Client: What chemical problem does this site on a GntR family transcriptional regulator from Gammaproteobacteria pose for a minibinder?

Target: MDIHLNQNDGVPVYLQIINQVKHLVSSKRLVTDQELPAIRVLAEQILVNPNTVARAYRELEIAGWLYKKRGAGTFVSGKASPLSDSERNRIIDEKIKGLLAEARQMDISITSLINRLKELSLKK

Starting binder: SEIEDIVYDEIYDAIMDLEDEIYYYINYYSYNYGPMSKKEKRKAKKRYLKRFEKEADEIAAEYGFELSDEEKEEFREFVLDILDDVFQ

Folding the sequences together gives this model.
Amino acid sequence: MDIHLNQNDGVPVYLQIINQVKHLVSSKRLVTDQELPAIRVLAEQILVNPNTVARAYRELEIAGWLYKKRGAGTFVSGKASPLSDSERNRIIDEKIKGLLAEARQMDISITSLINRLKELSLKK
Amino acid sequence: SEIEDIVYDEIYDAIMDLEDEIYYYINYYSYNYGPMSKKEKRKAKKRYLKRFEKEADEIAAEYGFELSDEEKEEFREFVLDILDDVFQ
């Protein structure tokens, strides 16, 4: 995988990795379901800290450009748009996580939350 | 090896999951109790580090792999950097 870092342009290295992976996917140099290098392998190839690659891969996964298969690695997602179903689900999941955290602090059960959602969804 | 690379990627994923959880915890704490004290930050850092070390060993064991002391220290350093950054 060809990634070329510029240490002098003021762009954080992890963001350079993200942008270049997006470019490789958009240009079809990385194709759907193609396996990316393991984090340590890429880090060695481009001479960066593995932590930087881990962060870049995580952000690309959250944005729907990559997906992980447990026990197998990291792969190019079949979604071509940053507004994929993955991105919509991520946005909603963040809101749900906040709601769950607050509900837990108020001793509101998951069953009660589900009932409230059903009731509110029926009101127009 | 390929198995070792898979174990490492899963441990890196666990580290990123931990970082996300800590941001939710800090936001919750600040909202309900105000800013954390230095003592409370130190206690939280110790708990998260211990939890990560247990989880890393569990991930490796799932694949029949045991982390070396050098490998454990490498991951520990990454987690400590995250803890120092997020609890500032």
């Amino acid at each position: 995988m060809d990634i070329h870092l510029n240490q002098n342009d003021g762009v954080p290295v992890y963001l350079q990795i993200i942008n270049q992976v997006k470019h490789l996917v958009s240009s079809k140099r990385l194709v759907t379901d193609q396996e990316l290098p393991a984090i340590r392998v890429l880090a060695e190839q481009i001479l960066v800290n593995p932590n930087t690659v881990a962060r870049a891969y995580r952000e690309l996964e959250i944005a729907g450009w990559l997906y992980k298969k447990r026990g197998a690695g990291t792969f190019v997602s079949g979604k071509a748009s940053p507004l994929s179903d993955s991105e919509r689900n991520r946005i909603i999941d963040e809101k749900i996580k906040g709601l769950l955290a607050e509900a837990r602090q108020m001793d509101i059960s998951i069953t009660s939350l589900i009932n409230r959602l059903k009731e509110l969804s029926l009101k127009k | 090896s390929e198995i070792e690379d898979i174990v490492y990627d899963e441990i890196y994923d666990a580290i990123m999951d931990l970082e996300d959880e800590i941001y939710y915890y800090i936001n919750y704490y600040s909202y309900n109790y105000g800013p954390m004290s230095k003592k409370e930050k130190r206690k939280a850092k110790k708990r998260y580090l211990k939890r990560f070390e247990k989880e890393a060993d569990e991930i490796a064991a799932e694949y029949g792999f045991e982390l070396s002391d050098e490998e454990k220290e490498e991951f520990r350093e990454f987690v400590l950097d995250i803890l120092d950054d997020v609890f500032q």

Consultant: The surface is crowded with arginines and lysines, with small nonpolar patches and exposed loop backbone between them. A binder must accommodate all three, and the starting one has no reliably modelled placement. However believable they seem, all structures and binding effects here are computed, not measured.

Client: What does mutating binder Tyr8 to Gly do?

Consultant: It gives a predicted gain and becomes the template, the best design so far, on which further mutations are made. Gly8, in helix 1, makes no lasting target contact. Removing the bulky ring may ease docking, but the start offers no dependable contacts for comparison.

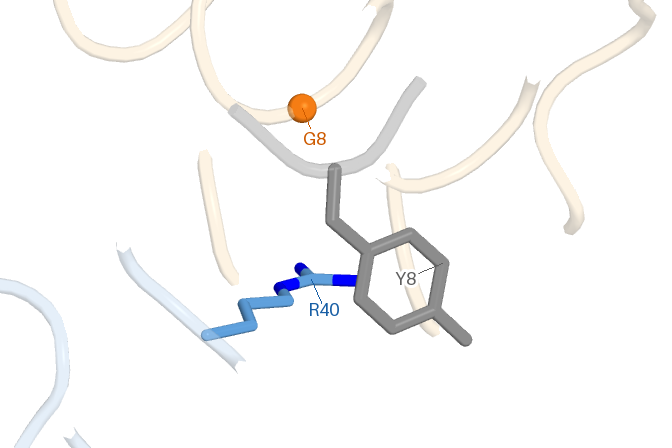
Tyr8 to Gly near target Arg40, with the old side chain gray, the new one orange and target residues blue. Throughout, dashed lines are the polar contacts of just the one model drawn; some don't hold up in repeat predictions, and the text doesn't count them.

Client: And Asp13 to Gln with Arg51 to Trp?

Consultant: The predicted loss is large, so the template stays. In helix 1, Asp13 forms salt bridges with target Arg58 and Lys68 and a backbone hydrogen bond to Arg58, though it lies near the like-charged Glu61. Binder Arg51, in helix 2, has no regular target partner. The new design cannot be placed reliably, and either mutation could be responsible.

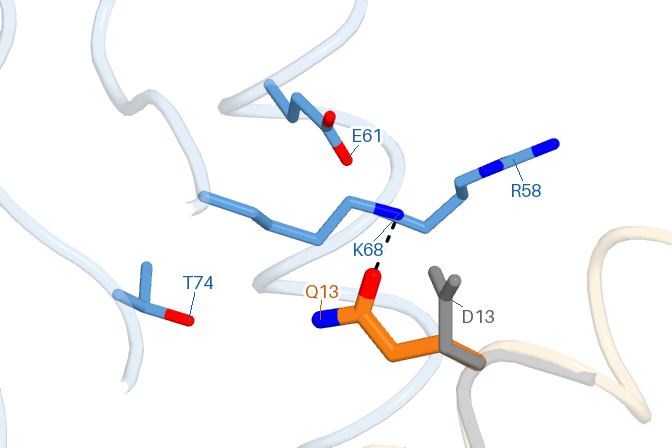
Asp13 to Gln, with target Arg58, Glu61, Lys68 and Thr74.

Client: What about Glu4 to Lys?

Consultant: That brings a large predicted loss and is dropped. Glu4, in helix 1, only grazes target Arg40, yet with lysine the docking becomes uncertain. A positive charge near that arginine is plausibly unwelcome.

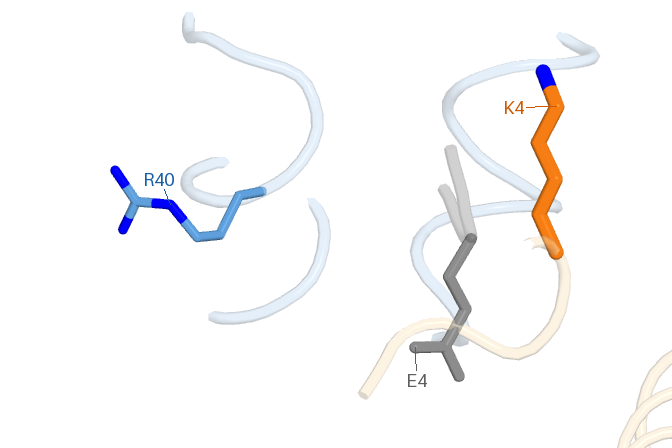
Glu4 to Lys beside target Arg40.

Client: Tyr28 to Trp?

Consultant: Predicted binding is essentially unchanged, and Tyr28 stays. This helix 1 tyrosine rests against target Glu102, while tryptophan finds no lasting contact, so that interaction seems dispensable.

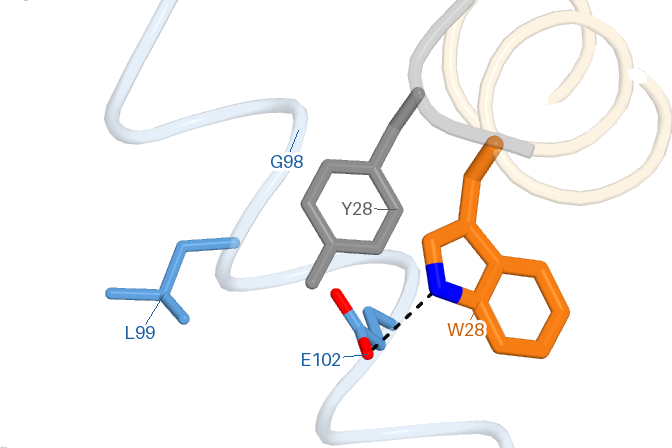
Tyr28 to Trp, with target Gly98, Leu99 and Glu102.

Client: How does Tyr23 to Ile fare?

Consultant: A large predicted gain makes it the new template. Neither residue holds a target contact from this spot in helix 1, so contacts do not explain it. Isoleucine may suit the binder's own packing better.

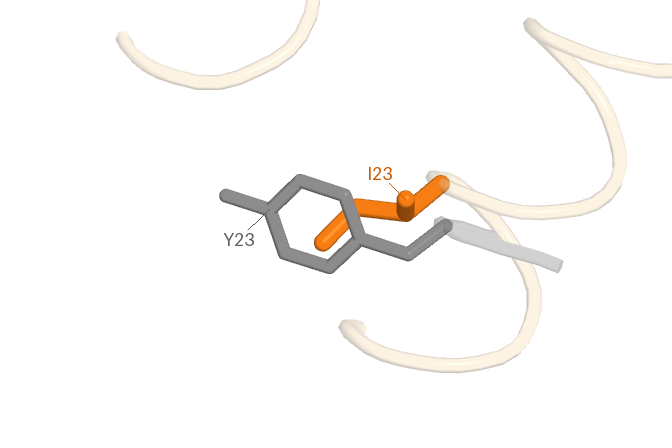
Tyr23 to Ile, with no target residue close enough to draw.

Client: And Glu4 to Lys on this template?

Consultant: Again the predicted loss is large, and Glu4 is kept. Its light touch on target Arg40 gives way to an uncertain placement of the whole binder, even with Ile23 present.

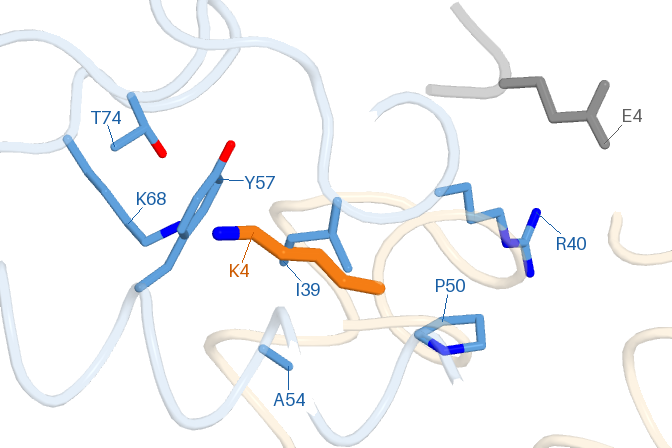
Glu4 to Lys laid onto the earlier pose, with target residues including Ile39, Arg40 and Pro50.

Client: What happens with Arg51 to Ile?

Consultant: It is set aside after a large predicted loss. Binder Arg51 has no persistent target contact, yet both designs replacing it lack a dependable docking. Perhaps helix 2 needs a polar residue here; the interface gives no explanation.

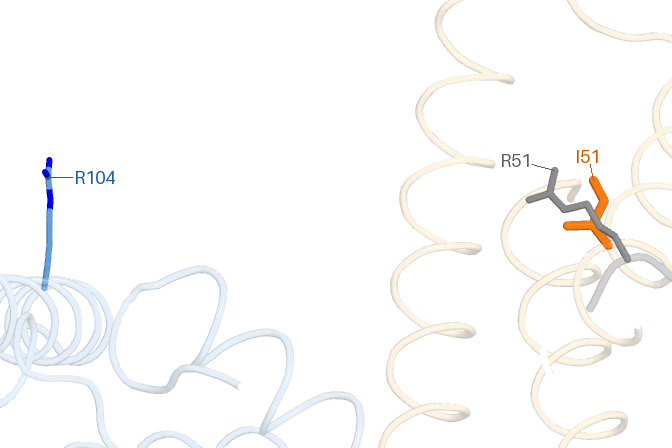
Arg51 to Ile, with target Arg104.

Client: Glu21 to Pro?

Consultant: This is a predicted loss, so the template holds. Neither residue engages the target, but salt bridges from binder Glu19 to target Arg55 and binder Asp20 to target Arg58 disappear, while binder Asp13 gains a backbone hydrogen bond to Arg58. Proline lacks the amide hydrogen a helix needs and probably distorts this stretch of helix 1.

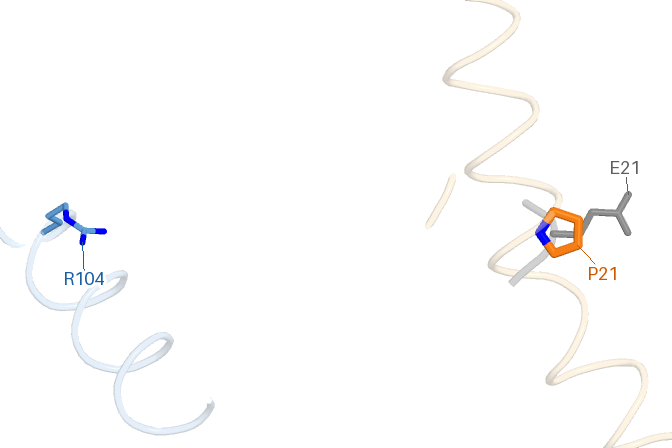
Glu21 to Pro, with target Arg104.

Client: What about Glu2 to Arg with Asp13 to Ser?

Consultant: Together they yield a predicted gain, and both enter the template. Glu2, early in helix 1, has no stable partner, whereas Arg2 forms a salt bridge with target Glu35 and a hydrogen bond to the backbone of target Ala72. Ser13 still lies against target Lys68, trading a salt bridge for a hydrogen bond and removing a negative charge near target Glu61. Binder Glu10 also settles against target Arg70. Both mutations make chemical sense, but the credit cannot be divided.

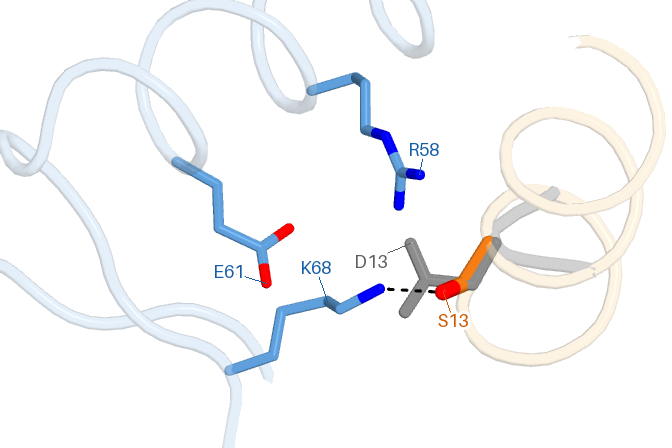
Asp13 to Ser, with target Arg58, Glu61 and Lys68.

Client: Asp81 to Glu with Val86 to His?

Consultant: The pair shows a large predicted loss and is discarded. Both sit in helix 3, where neither original residue holds on to the target. Glu81 just brushes target Asn51 and His86 finds no partner, which leaves the loss unexplained.

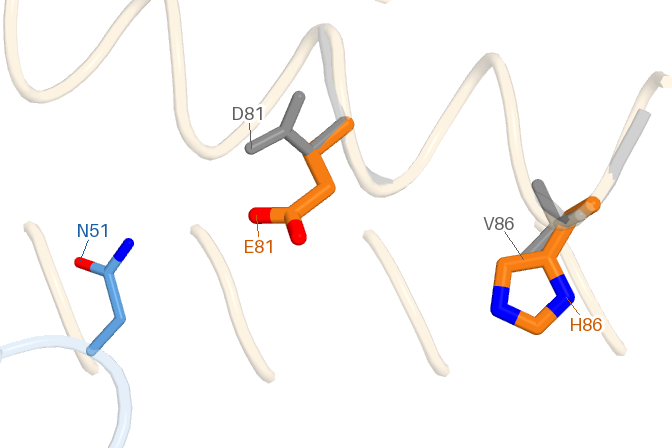
Asp81 to Glu and Val86 to His, with the old binder laid onto the new pose and target Asn51 shown.

Client: And Ile6 to Leu with Glu19 to Gln?

Consultant: A large predicted loss leaves the template as it is. In helix 1, Ile6 nestles against target Gly71, and Leu6 reaches Ala72 as well. But neutral Gln19 gives up the salt bridge to target Arg55, the binder shifts, and its Met16 leaves that arginine too. The missing charge is a plausible cause, though neither mutation is tested alone.

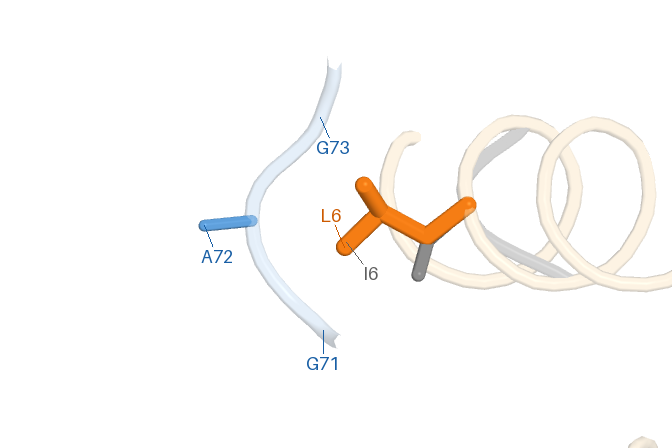
Ile6 to Leu, with the old binder laid onto the new pose and target Gly71, Ala72 and Gly73 shown.

Client: Gln88 to Asn?

Consultant: It makes no appreciable predicted difference and is not adopted. Both amides sit at the binder's loop end without a lasting target contact.

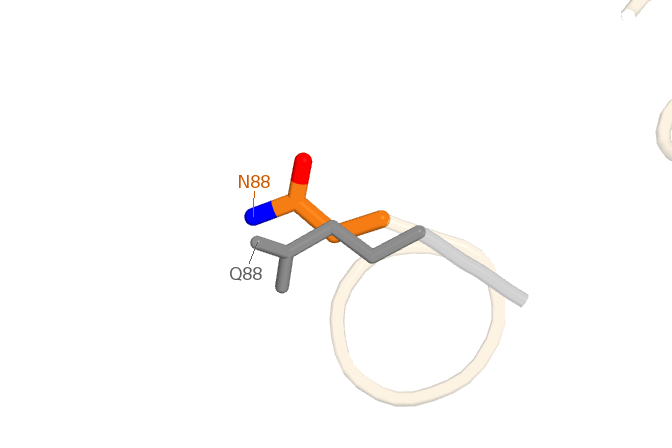
Gln88 to Asn, with no target residue within drawing range.

Client: What does Glu4 to Lys do now that Arg2 and Ser13 are present?

Consultant: It produces a large predicted loss, so Glu4 remains. This time the model shows Lys4 close to target Arg40, positive beside positive, and binder Glu10 no longer leans on target Arg70. That supports repulsion as the reason.

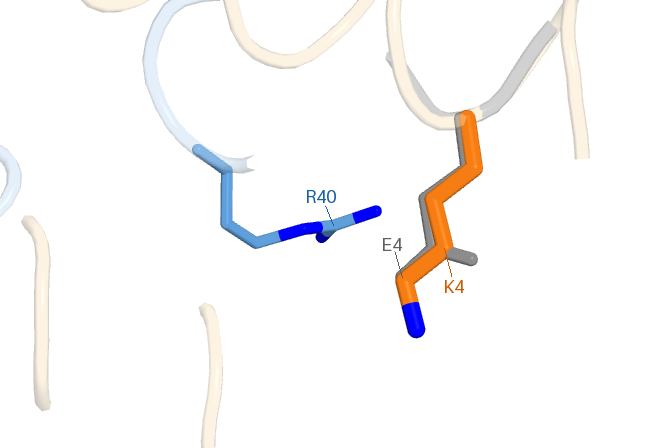
Glu4 to Lys next to target Arg40.

Client: Asp81 to Glu with Asp85 to Glu?

Consultant: The prediction stays about level, and neither is carried forward. Neither helix 3 aspartate has a steady partner, while the longer Glu81 skims target Asn51 and Glu85 forms a salt bridge with target Arg55. An added bridge need not help, perhaps because exposed charges are already well served by water.

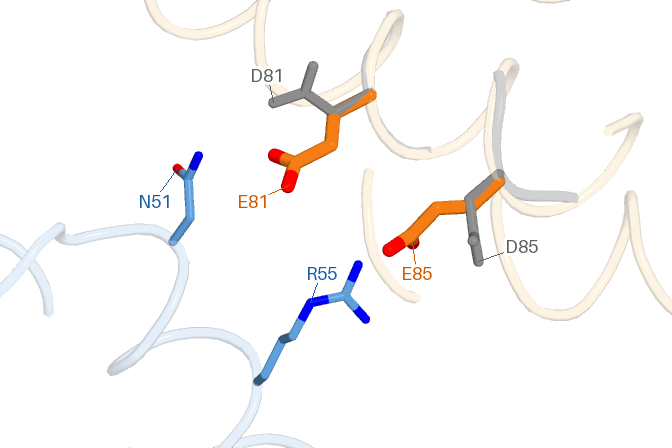
Asp85 to Glu and Asp81 to Glu, with the old binder laid onto the new pose and target Asn51 and Arg55 shown.

Client: What about Glu4 to Lys with Asp81 to Glu?

Consultant: The result is a large predicted loss, and both are dropped. The faint contact between Glu4 and target Arg40 gives way to unreliable docking. Lys4 causes a large loss alone, so it could account for this.

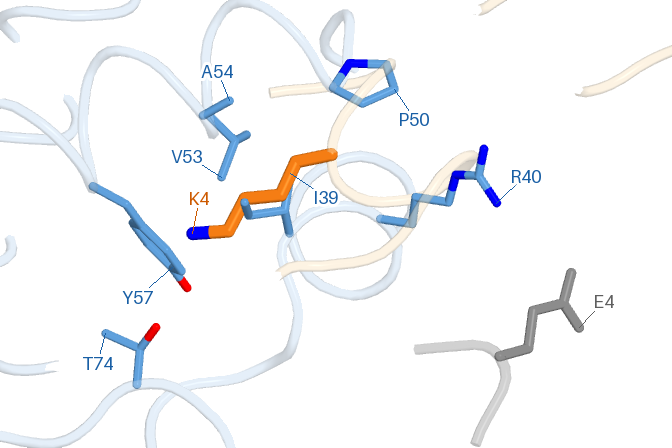
Glu4 to Lys laid onto the earlier pose, with target residues including Ile39, Arg40 and Val53.

Client: Asp9 to Asn?

Consultant: That carries a large predicted loss, so Asp9 stays. Both residues, in helix 1, press against target Ala38 and Ile39 and hydrogen bond to the Ile39 backbone. With contacts unchanged, the charge probably matters: a carboxylate is a stronger hydrogen bond acceptor and complements this positive surface.

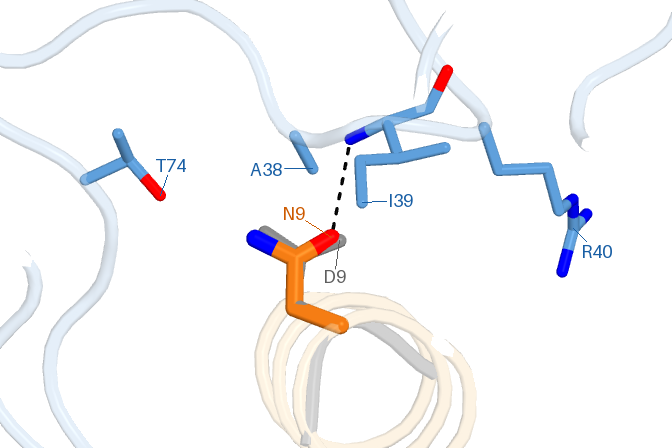
Asp9 to Asn, with target Ala38, Ile39, Arg40 and Thr74.

Client: And Val86 to His alone?

Consultant: It gives a predicted loss and is not kept. Neither residue has a lasting target contact, so the cause may lie within the binder. It could explain part of the larger loss seen alongside Glu81.

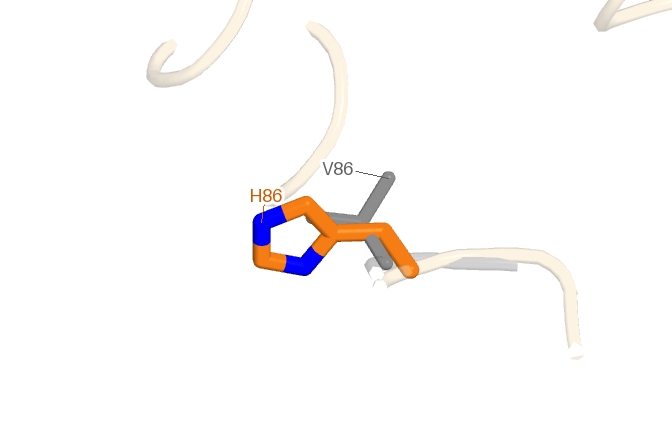
Val86 to His, with the old binder laid onto the new pose and no target residue near enough to draw.

Client: Which design is best overall?

Consultant: The one combining Glu2 to Arg, Tyr8 to Gly, Asp13 to Ser and Tyr23 to Ile. It shows a large predicted gain over the start and a confidently modelled interface.

Final binder: SRIEDIVGDEIYSAIMDLEDEIIYYINYYSYNYGPMSKKEKRKAKKRYLKRFEKEADEIAAEYGFELSDEEKEEFREFVLDILDDVFQ

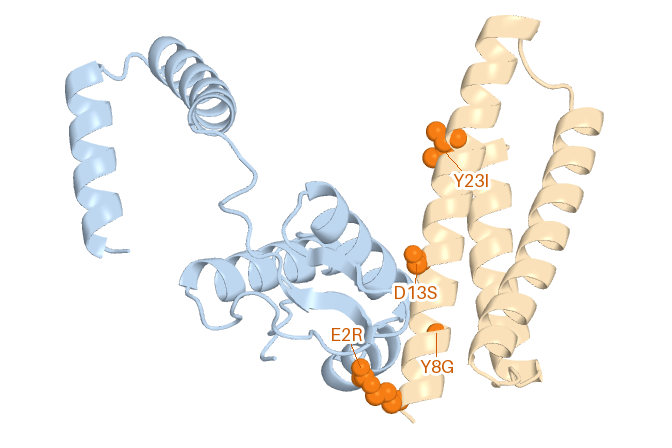
The final complex, with the target pale blue, the binder pale orange and side chains that differ from the start as orange spheres.

Client: So what does this target want from a binder?

Consultant: The predictions favor acidic side chains facing the target's arginines: binder Glu19 at Arg55, Asp17 and Asp20 at Arg58, Glu10 and Glu62 at Arg70, and Glu71 and Glu74 at Arg40. They also favor a carboxylate at binder position 9, against the target's Ile39 backbone. Binder Arg2 facing target Glu35 and a small polar Ser13 by target Lys68 are favored as a pair.

Nonpolar and aromatic side chains supply the modelled packing, though most are not varied here. Binder Tyr12 covers target Ile39, Pro50 and Ala54, Met16 lies along Arg55 and Arg58, Ile6 and Tyr63 meet Gly71, Phe75 meets Arg40, and Phe78 meets Asn51.

Within the binder, the predictions favor Gly8, Ile23, Arg51 and Val86, although none holds a target contact. They disfavor lysine at position 4, neutralizing Asp9 or possibly Glu19, and proline at position 21 in the main binding helix.